The target is the hypervirulence associated protein TUDOR domain-containing protein from Burkholderiaceae.

Target sequence: MNQRLKPHDPVAWQTPQGETHGQVTRVIKHATTVRGRHVAASPEAPSYEVQSAKSGKHAVHRASALHKRSGR

Starting nanobody, numbered sequentially along its chain: QVQLVESGGGVVQAGGSLRLSCAASGSTFSILSMAWYRQAPGNVRRLVAAISVRSGSTNYEDSVRGRFTISRDNAENTVSLQMNSLKPEDTAIYYCNVEDDEQVYDDDDDSWGQGTQVTVSS

In silico complex, binder last:
């Protein structure tokens, strides 16, 4: 099952420091470089840039690693 | 888990060549791409070249296009970087990394190896 996320969707995910939460900041539908890292993506298998509300730091994940949350 | 070991660095004169190798082991079936990055002193780590596992498509930083060639050997899960016409500006620590189907990067994640030093003298 492939969920579709949009900018500002509230999400949770795992980091090396444990679970965090935040929101989607960008949907990536084509191969690109994000903050120095290569991101392979396509419209059928997008990647999502997210920003932690706890730390302010960024990550890029596939939909399967993100858990959409009710708004908070 | 994917374990990566970089090798092939060294000291070479400008105009020379080196071939870097990165061996991936462990659970490699979920890898979407393999890539080489480099970090010069005082700078951030930046992408040099990437290769898609599925399509074989390649992507290169503009400054290395035509001089560097990334290639992958599916049978051995090895990615290589052939570096020709080396310049002093190519001096850096070179790192290999992968993208899997769940995560590309995390600012808090430090999955990088020690890398391999490339030094190009004039």
């Amino acid at each position: 099952m492939n969920q579709r996320l949009k900018p500002h969707d509230p999400v949770a995910w795992q980091t090396p420091q444990g679970e965090t939460h935040g929101q989607v900041t960008r949907v990536i539908k084509h191969a690109t470089t994000v903050r120095g890292r290569h991101v392979a993506a396509s419209p059928e298998a997008p990647s999502y840039e997210v920003q932690s509300a706890k730390s302010g730091k960024h990550a890029v994940h596939r939909a399967s690693a993100l858990h959409k949350r009710s708004g908070r | 888990q994917v374990q990566l070991v970089e090798s092939g660095g060294g000291v070479v004169q400008a105009g020379g060549s080196l071939r870097l190798s990165c061996a991936a082991s462990g659970s490699t079936f979920s890898i979407l791409s393999m890539a080489w990055y480099r970090q010069a002193p005082g700078n951030v780590r930046r992408l040099v070249a990437a290769i898609s596992v599925r399509s074989g498509s390649t992507n290169y930083e503009d400054s290395v296009r035509g001089r560097f060639t990334i290639s992958r050997d599916n049978a051995e899960n090895t990615v290589s970087l052939q570096m020709n016409s080396l310049k002093p500006e190519d001096t850096a620590i070179y790192y290999c990394n992968v993208e899997d189907d769940e995560q590309v990067y995390d600012d808090d994640d430090d999955s990088w190896g020690q890398g391999t030093q490339v030094t190009v003298s004039s």

All structures and binding outcomes here are predictions, with no experimental measurements behind them.

Is Asp101→Glu in the nanobody's CDR3 a predicted improvement or regression for binding?

Result: A regression. Asp101 only grazes target Arg62 and Ser64, and the variant has no reliable pose. Such marginal contacts do not explain the loss.

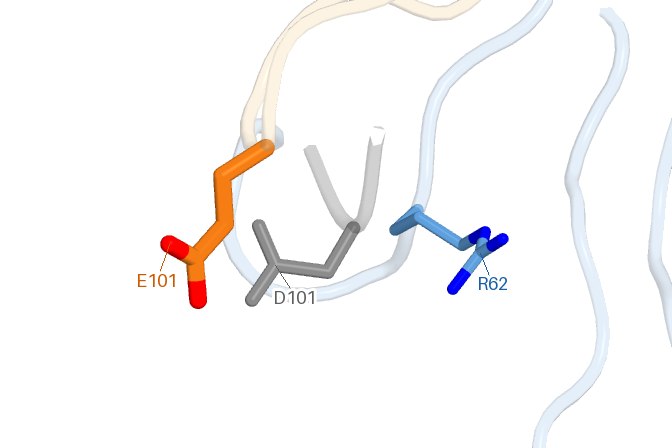
Asp101→Glu near target Arg62, with the old side chain gray, the new one orange and target residues blue. Throughout, dashed lines are the polar contacts of just the one model drawn; the text goes by what most predictions agree on, which may be fewer bonds.

With Leu32→Glu, Glu102→Ser and Tyr105→Ile, is modelled binding tightened or loosened?

Result: Loosened, with no dependable pose. Leu32 in CDR1 skims target Arg62, which Glu102 bonds backbone to backbone. Tyr105 lies against target Val34, Arg35, Arg37, Ala59 and Val60, a patch that isoleucine may cover poorly.

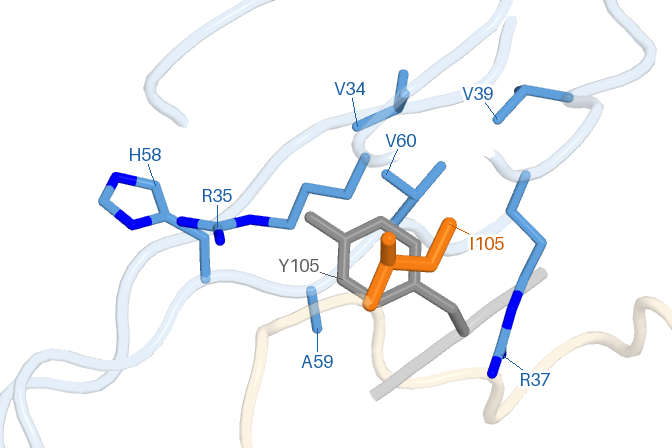
Tyr105→Ile among target Val34, Arg35, Arg37, Ala59 and Val60.

Is the nanobody predicted to bind better with Gln103→Tyr, Val104→Ala and Asp106→Tyr?

Result: No, worse, and its placement is uncertain. In the template, the best design so far, Gln103 rests on target His61, Val104 on Val39 and Val60, and Asp106 on Ala59. Shrinking the valine could leave a gap, or the tyrosines could crowd their neighbours.

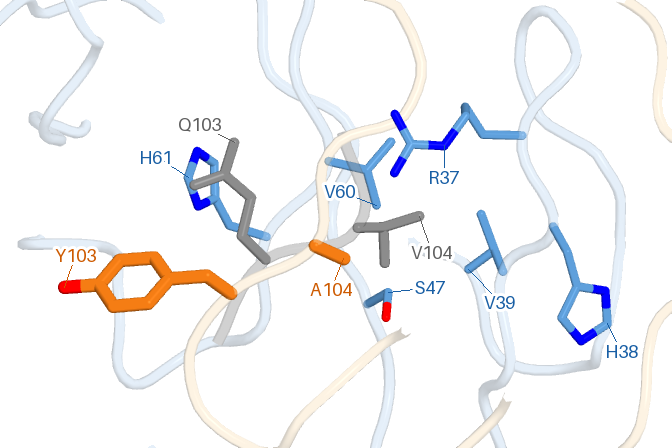
Gln103→Tyr and Val104→Ala, overlaid on the template's pose, near target Val39, Val60 and His61.

Are Leu32→Gly and Asp109→Glu expected to make the nanobody stickier?

Result: No, likely less sticky, with no settled pose. Leu32 hardly reaches the target, while Asp109 touches target Pro16. Glycine might loosen CDR1, but the contacts offer little explanation.

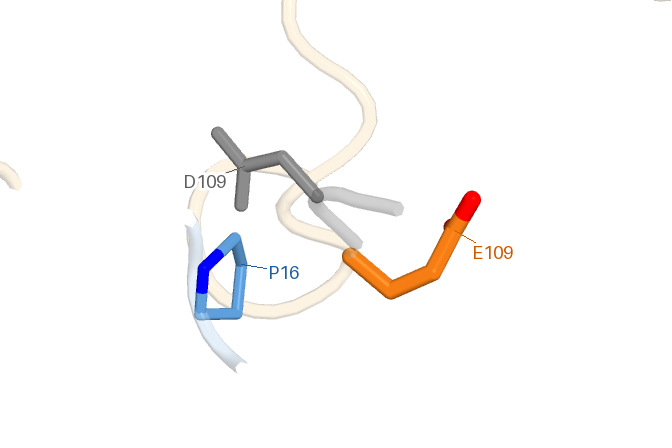
Asp109→Glu, overlaid on the template's pose, beside target Pro16.

After Asp107→Glu, does predicted binding go down?

Result: No, it goes up, and this design becomes the template. Glu107 keeps the packing on target Lys57 and His58 and the hydrogen bonds to the His58 backbone, but loses the salt bridge to Arg35. Elsewhere, Asp106 meets target His61 and Asp110 forms a salt bridge with target Arg37. The longer side chain may let the loop settle more favorably.

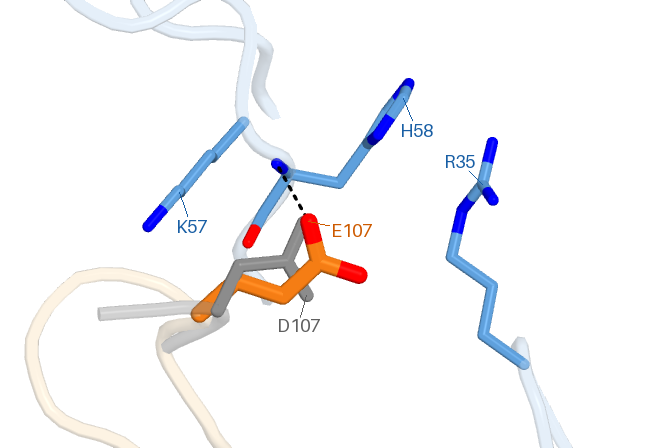
Asp107→Glu with target Arg35, Lys57 and His58.

Are Asp101→Glu and Glu107→Tyr together a computed improvement or regression?

Result: A large regression, without a trustworthy pose. In this template, Asp101 has a backbone hydrogen bond to target Ser64. Tyrosine at 107 removes a negative charge beside target Lys57, which may compound a change at 101 that has already fared poorly alone.

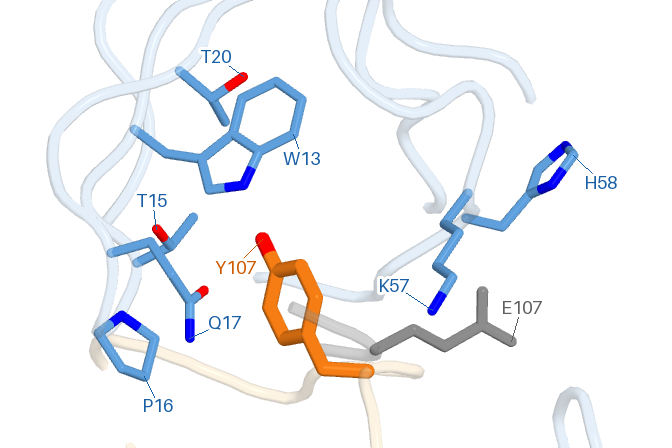
Glu107→Tyr near target Trp13, Pro16, Lys57 and His58.

Do Asp101→Arg and Tyr105→Leu tighten or loosen predicted binding?

Result: They loosen it greatly, leaving the pose unresolved. Arginine brings positive charge near target Arg62, and leucine removes the ring lying against target Arg35 and Arg37. Either could be responsible.

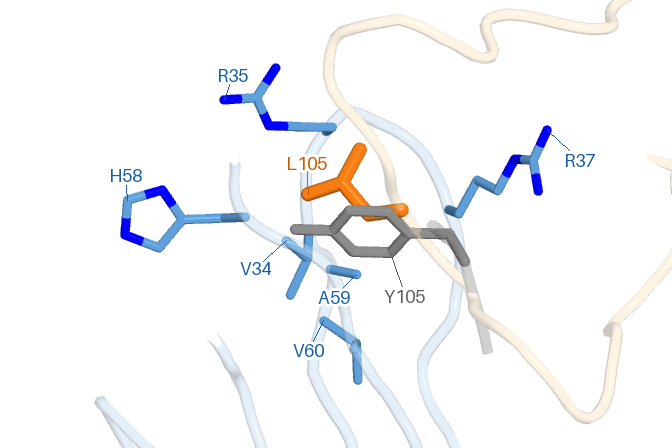
Tyr105→Leu among target Val34, Arg35, Arg37 and Val60.

Does the modelled nanobody bind better with Asp101→Glu, Glu102→Gln and Asp109→Tyr?

Result: Yes, better, and all three changes enter the template. Glu101 merely brushes the target. Gln102 trades a backbone bond with target Arg62 for one with His61 and packs on Ala65. Tyr109 extends its contact from target Pro16 to Thr15 and Gln17, while Asn97 and Val98 engage target Arg37. Since Glu101 alone is unfavorable in the starting design, the gain plausibly comes from its companions.

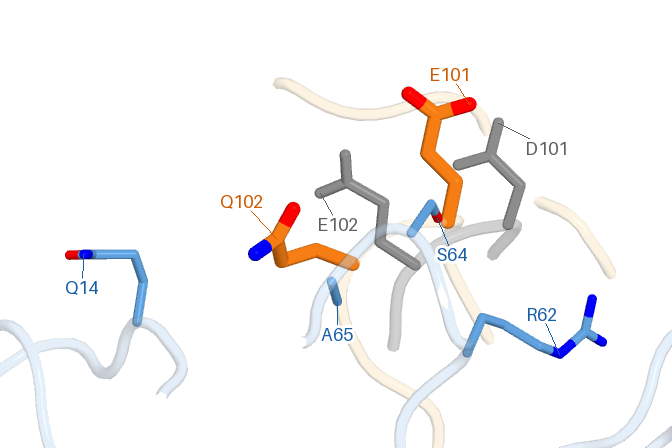
Glu102→Gln and Asp101→Glu near target Arg62, Ser64 and Ala65.

Are Val104→Pro, Asp108→Glu and Tyr109→Gly likely to make the nanobody stickier?

Result: No, it is predicted to be far less sticky, with no clear pose. Val104 hydrogen-bonds through its backbone to target Arg37 and Val60, and proline lacks the amide hydrogen such pairing can need. Glycine gives up the ring on target Pro16, and Glu108 may disturb the aspartate's hydrogen bond to target Ser55.

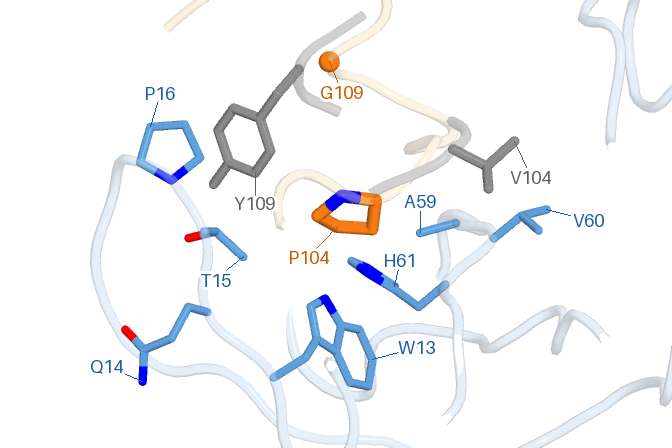
Val104→Pro and Tyr109→Gly, overlaid on the template's pose, near target Thr15, Pro16 and Val60.

Does computed binding fall after Asn59→Gly, Val104→Lys and Asp110→Leu?

Result: Yes, steeply, and no convincing pose emerges. Asn59 in CDR2 scarcely touches target His38. The likelier costs are placing a charge against target Val39 and Val60, and removing Asp110's salt bridge to target Arg37.

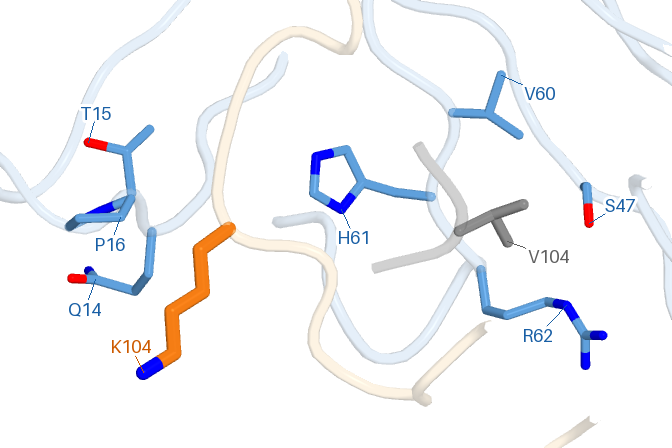
Val104→Lys, overlaid on the template's pose, near target Val60, His61 and Arg62.

Is Asp106→Glu an improvement or a regression in predicted binding?

Result: A regression. Glu106 stays on target Ala59 and adds hydrogen bonds to Trp13 and His61. However, Glu99 loses a salt bridge to target Arg62, and Tyr105 leaves target Val34 while gaining Ala59. These shifts may outweigh the new bonds, including a salt bridge from Asp108 to target Lys57.

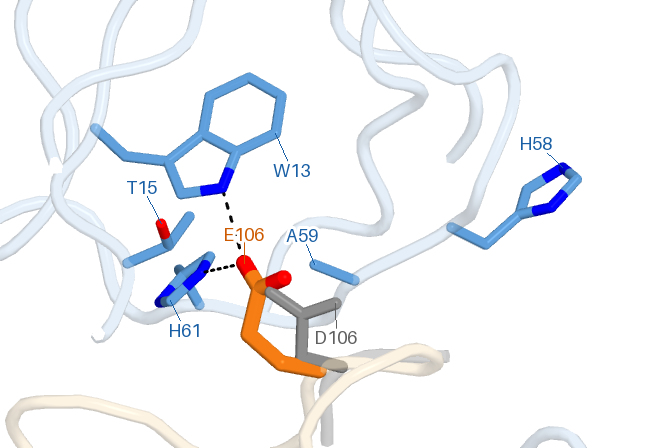
Asp106→Glu with target Trp13, Ala59 and His61.

With Glu107→Leu and Asp108→Ser, is binding expected to tighten or loosen?

Result: To loosen sharply, with the pose in doubt. In this template, Glu107 forms a salt bridge with target Arg35, and both acids lie against target Lys57. Neutralizing them probably sacrifices attraction to this basic patch.

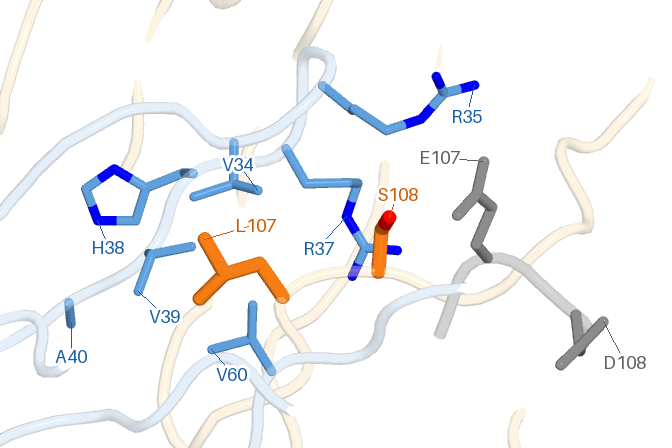
Glu107→Leu and Asp108→Ser, overlaid on the template's pose, with target Val34, Arg35 and Arg37.

Is predicted binding better with Tyr105→Ala, Asp106→Ala and Tyr109→Gly?

Result: No, far worse, and the nanobody cannot be placed reliably. These changes strip the rings from the target's Val34 and Pro16 patches and shorten the side chain on Ala59. Lost packing is a plausible cause, though no single change is isolated.

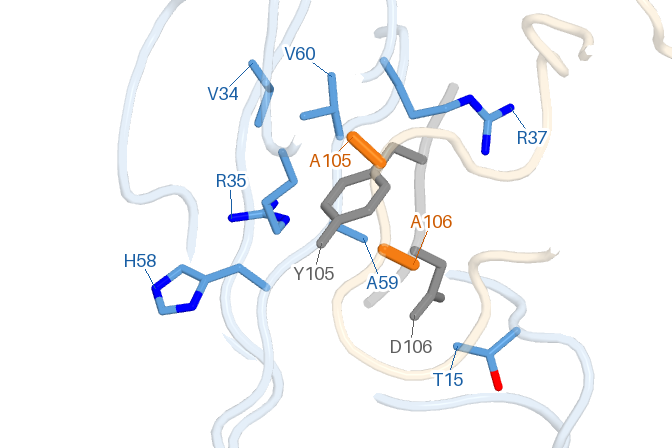
Tyr105→Ala and Asp106→Ala near target Val34, Arg35, Arg37 and Ala59.

Should Gln103→His and Tyr105→Phe make the modelled nanobody stickier?

Result: Yes, much stickier, and both join the template. His103 keeps the packing on target His61 and adds a hydrogen bond to it. Phe105 retains the tyrosine's contacts and regains target Ala59, suggesting that the hydroxyl is dispensable. Leu32 now packs on target Arg62, and Glu99 gives up its Arg62 salt bridge while bonding to target His38. Either change, or both, may deserve the credit.

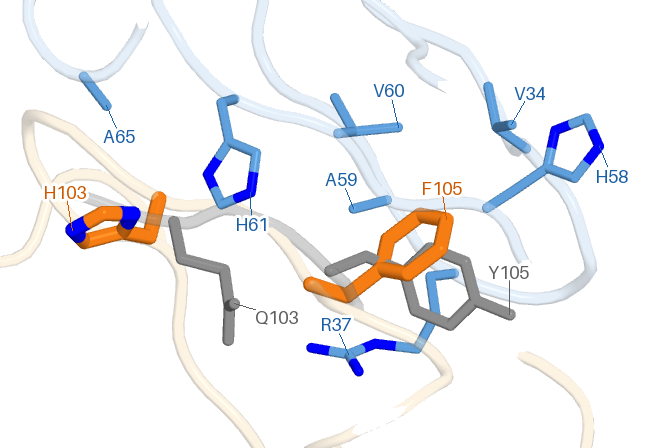
Tyr105→Phe and Gln103→His with target Val34, Arg37, Ala59, Val60 and His61.

Does predicted binding drop with Glu99→Ile, Asp100→Asn and Val104→Leu?

Result: Yes, substantially, and no firm pose remains. Isoleucine cannot reproduce Glu99's side-chain hydrogen bonds to target His38 and the Ala40 backbone, and leucine may fit poorly against target Val39 and Val60. Asp100 makes only glancing contact with target Arg62.

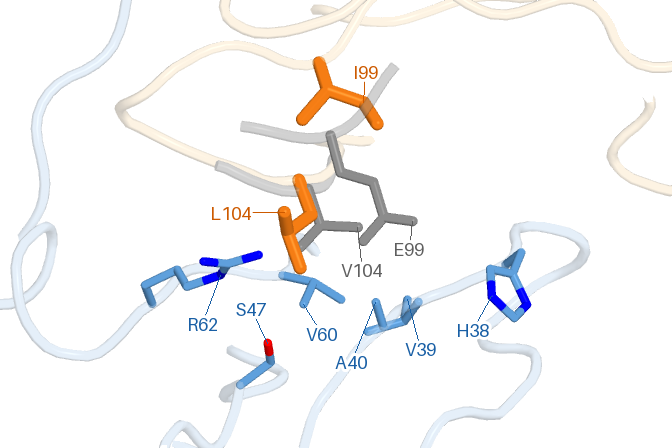
Val104→Leu and Glu99→Ile near target His38, Val39, Ala40 and Val60.

Is Glu107→Asp a computed improvement or regression?

Result: A large regression. Asp107 keeps the salt bridge to target Arg35 and the backbone pairing with His58, but loses its packing on Arg35 and its side-chain bond to the His58 backbone. Phe105 also slips off target Ala59. Glutamate outperforms aspartate in both templates tested, suggesting that reach matters as well as charge.

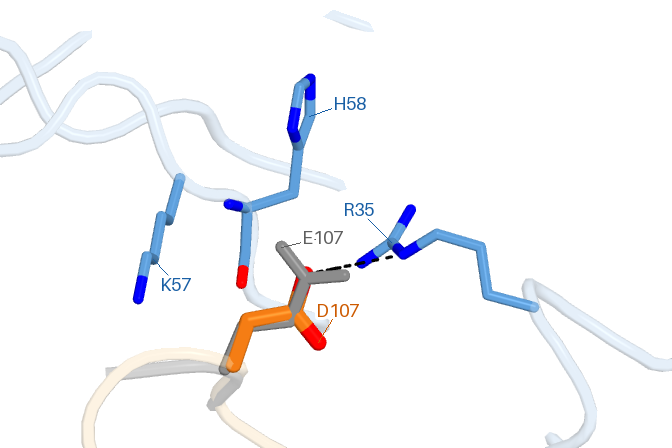
Glu107→Asp with target Arg35, Lys57 and His58.

The best design overall carries Asp101→Glu, Glu102→Gln, Gln103→His, Tyr105→Phe, Asp107→Glu and Asp109→Tyr. It has a confidently modelled interface and is predicted to bind far better than the starting nanobody.

Final sequence: QVQLVESGGGVVQAGGSLRLSCAASGSTFSILSMAWYRQAPGNVRRLVAAISVRSGSTNYEDSVRGRFTISRDNAENTVSLQMNSLKPEDTAIYYCNVEDEQHVFDEDYDSWGQGTQVTVSS

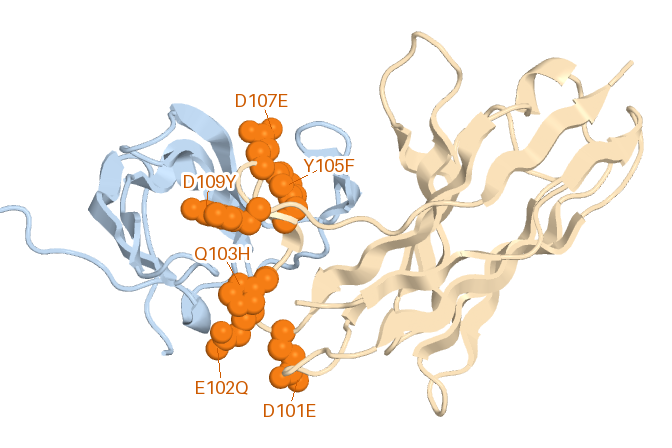
The whole final complex, with the target pale blue, the nanobody pale orange and side chains that differ from the start as orange spheres.

Against this target, the predictions favor a CDR3 that pairs its backbone with target His58, Val60 and Arg62, while framework Tyr37, Leu47 and Trp112 support target Arg37 and His38. At the centre, they favor valine at nanobody position 104 and an aromatic ring at 105, with Phe105 and His103 the best combination tried. Around these, they favor Glu99 for hydrogen bonding, Gln102 beside target Ala65, Tyr109 over target Pro16, and acids at 107, 108 and 110 facing target Arg35, Lys57 and Arg37.

The clearest changes to avoid are shortening Glu107 and lengthening Asp106. Designs that replace Val104, remove the ring at 105 or neutralize the acids facing those basic residues also fare worse in the predictions, although each of those changes appears only alongside others.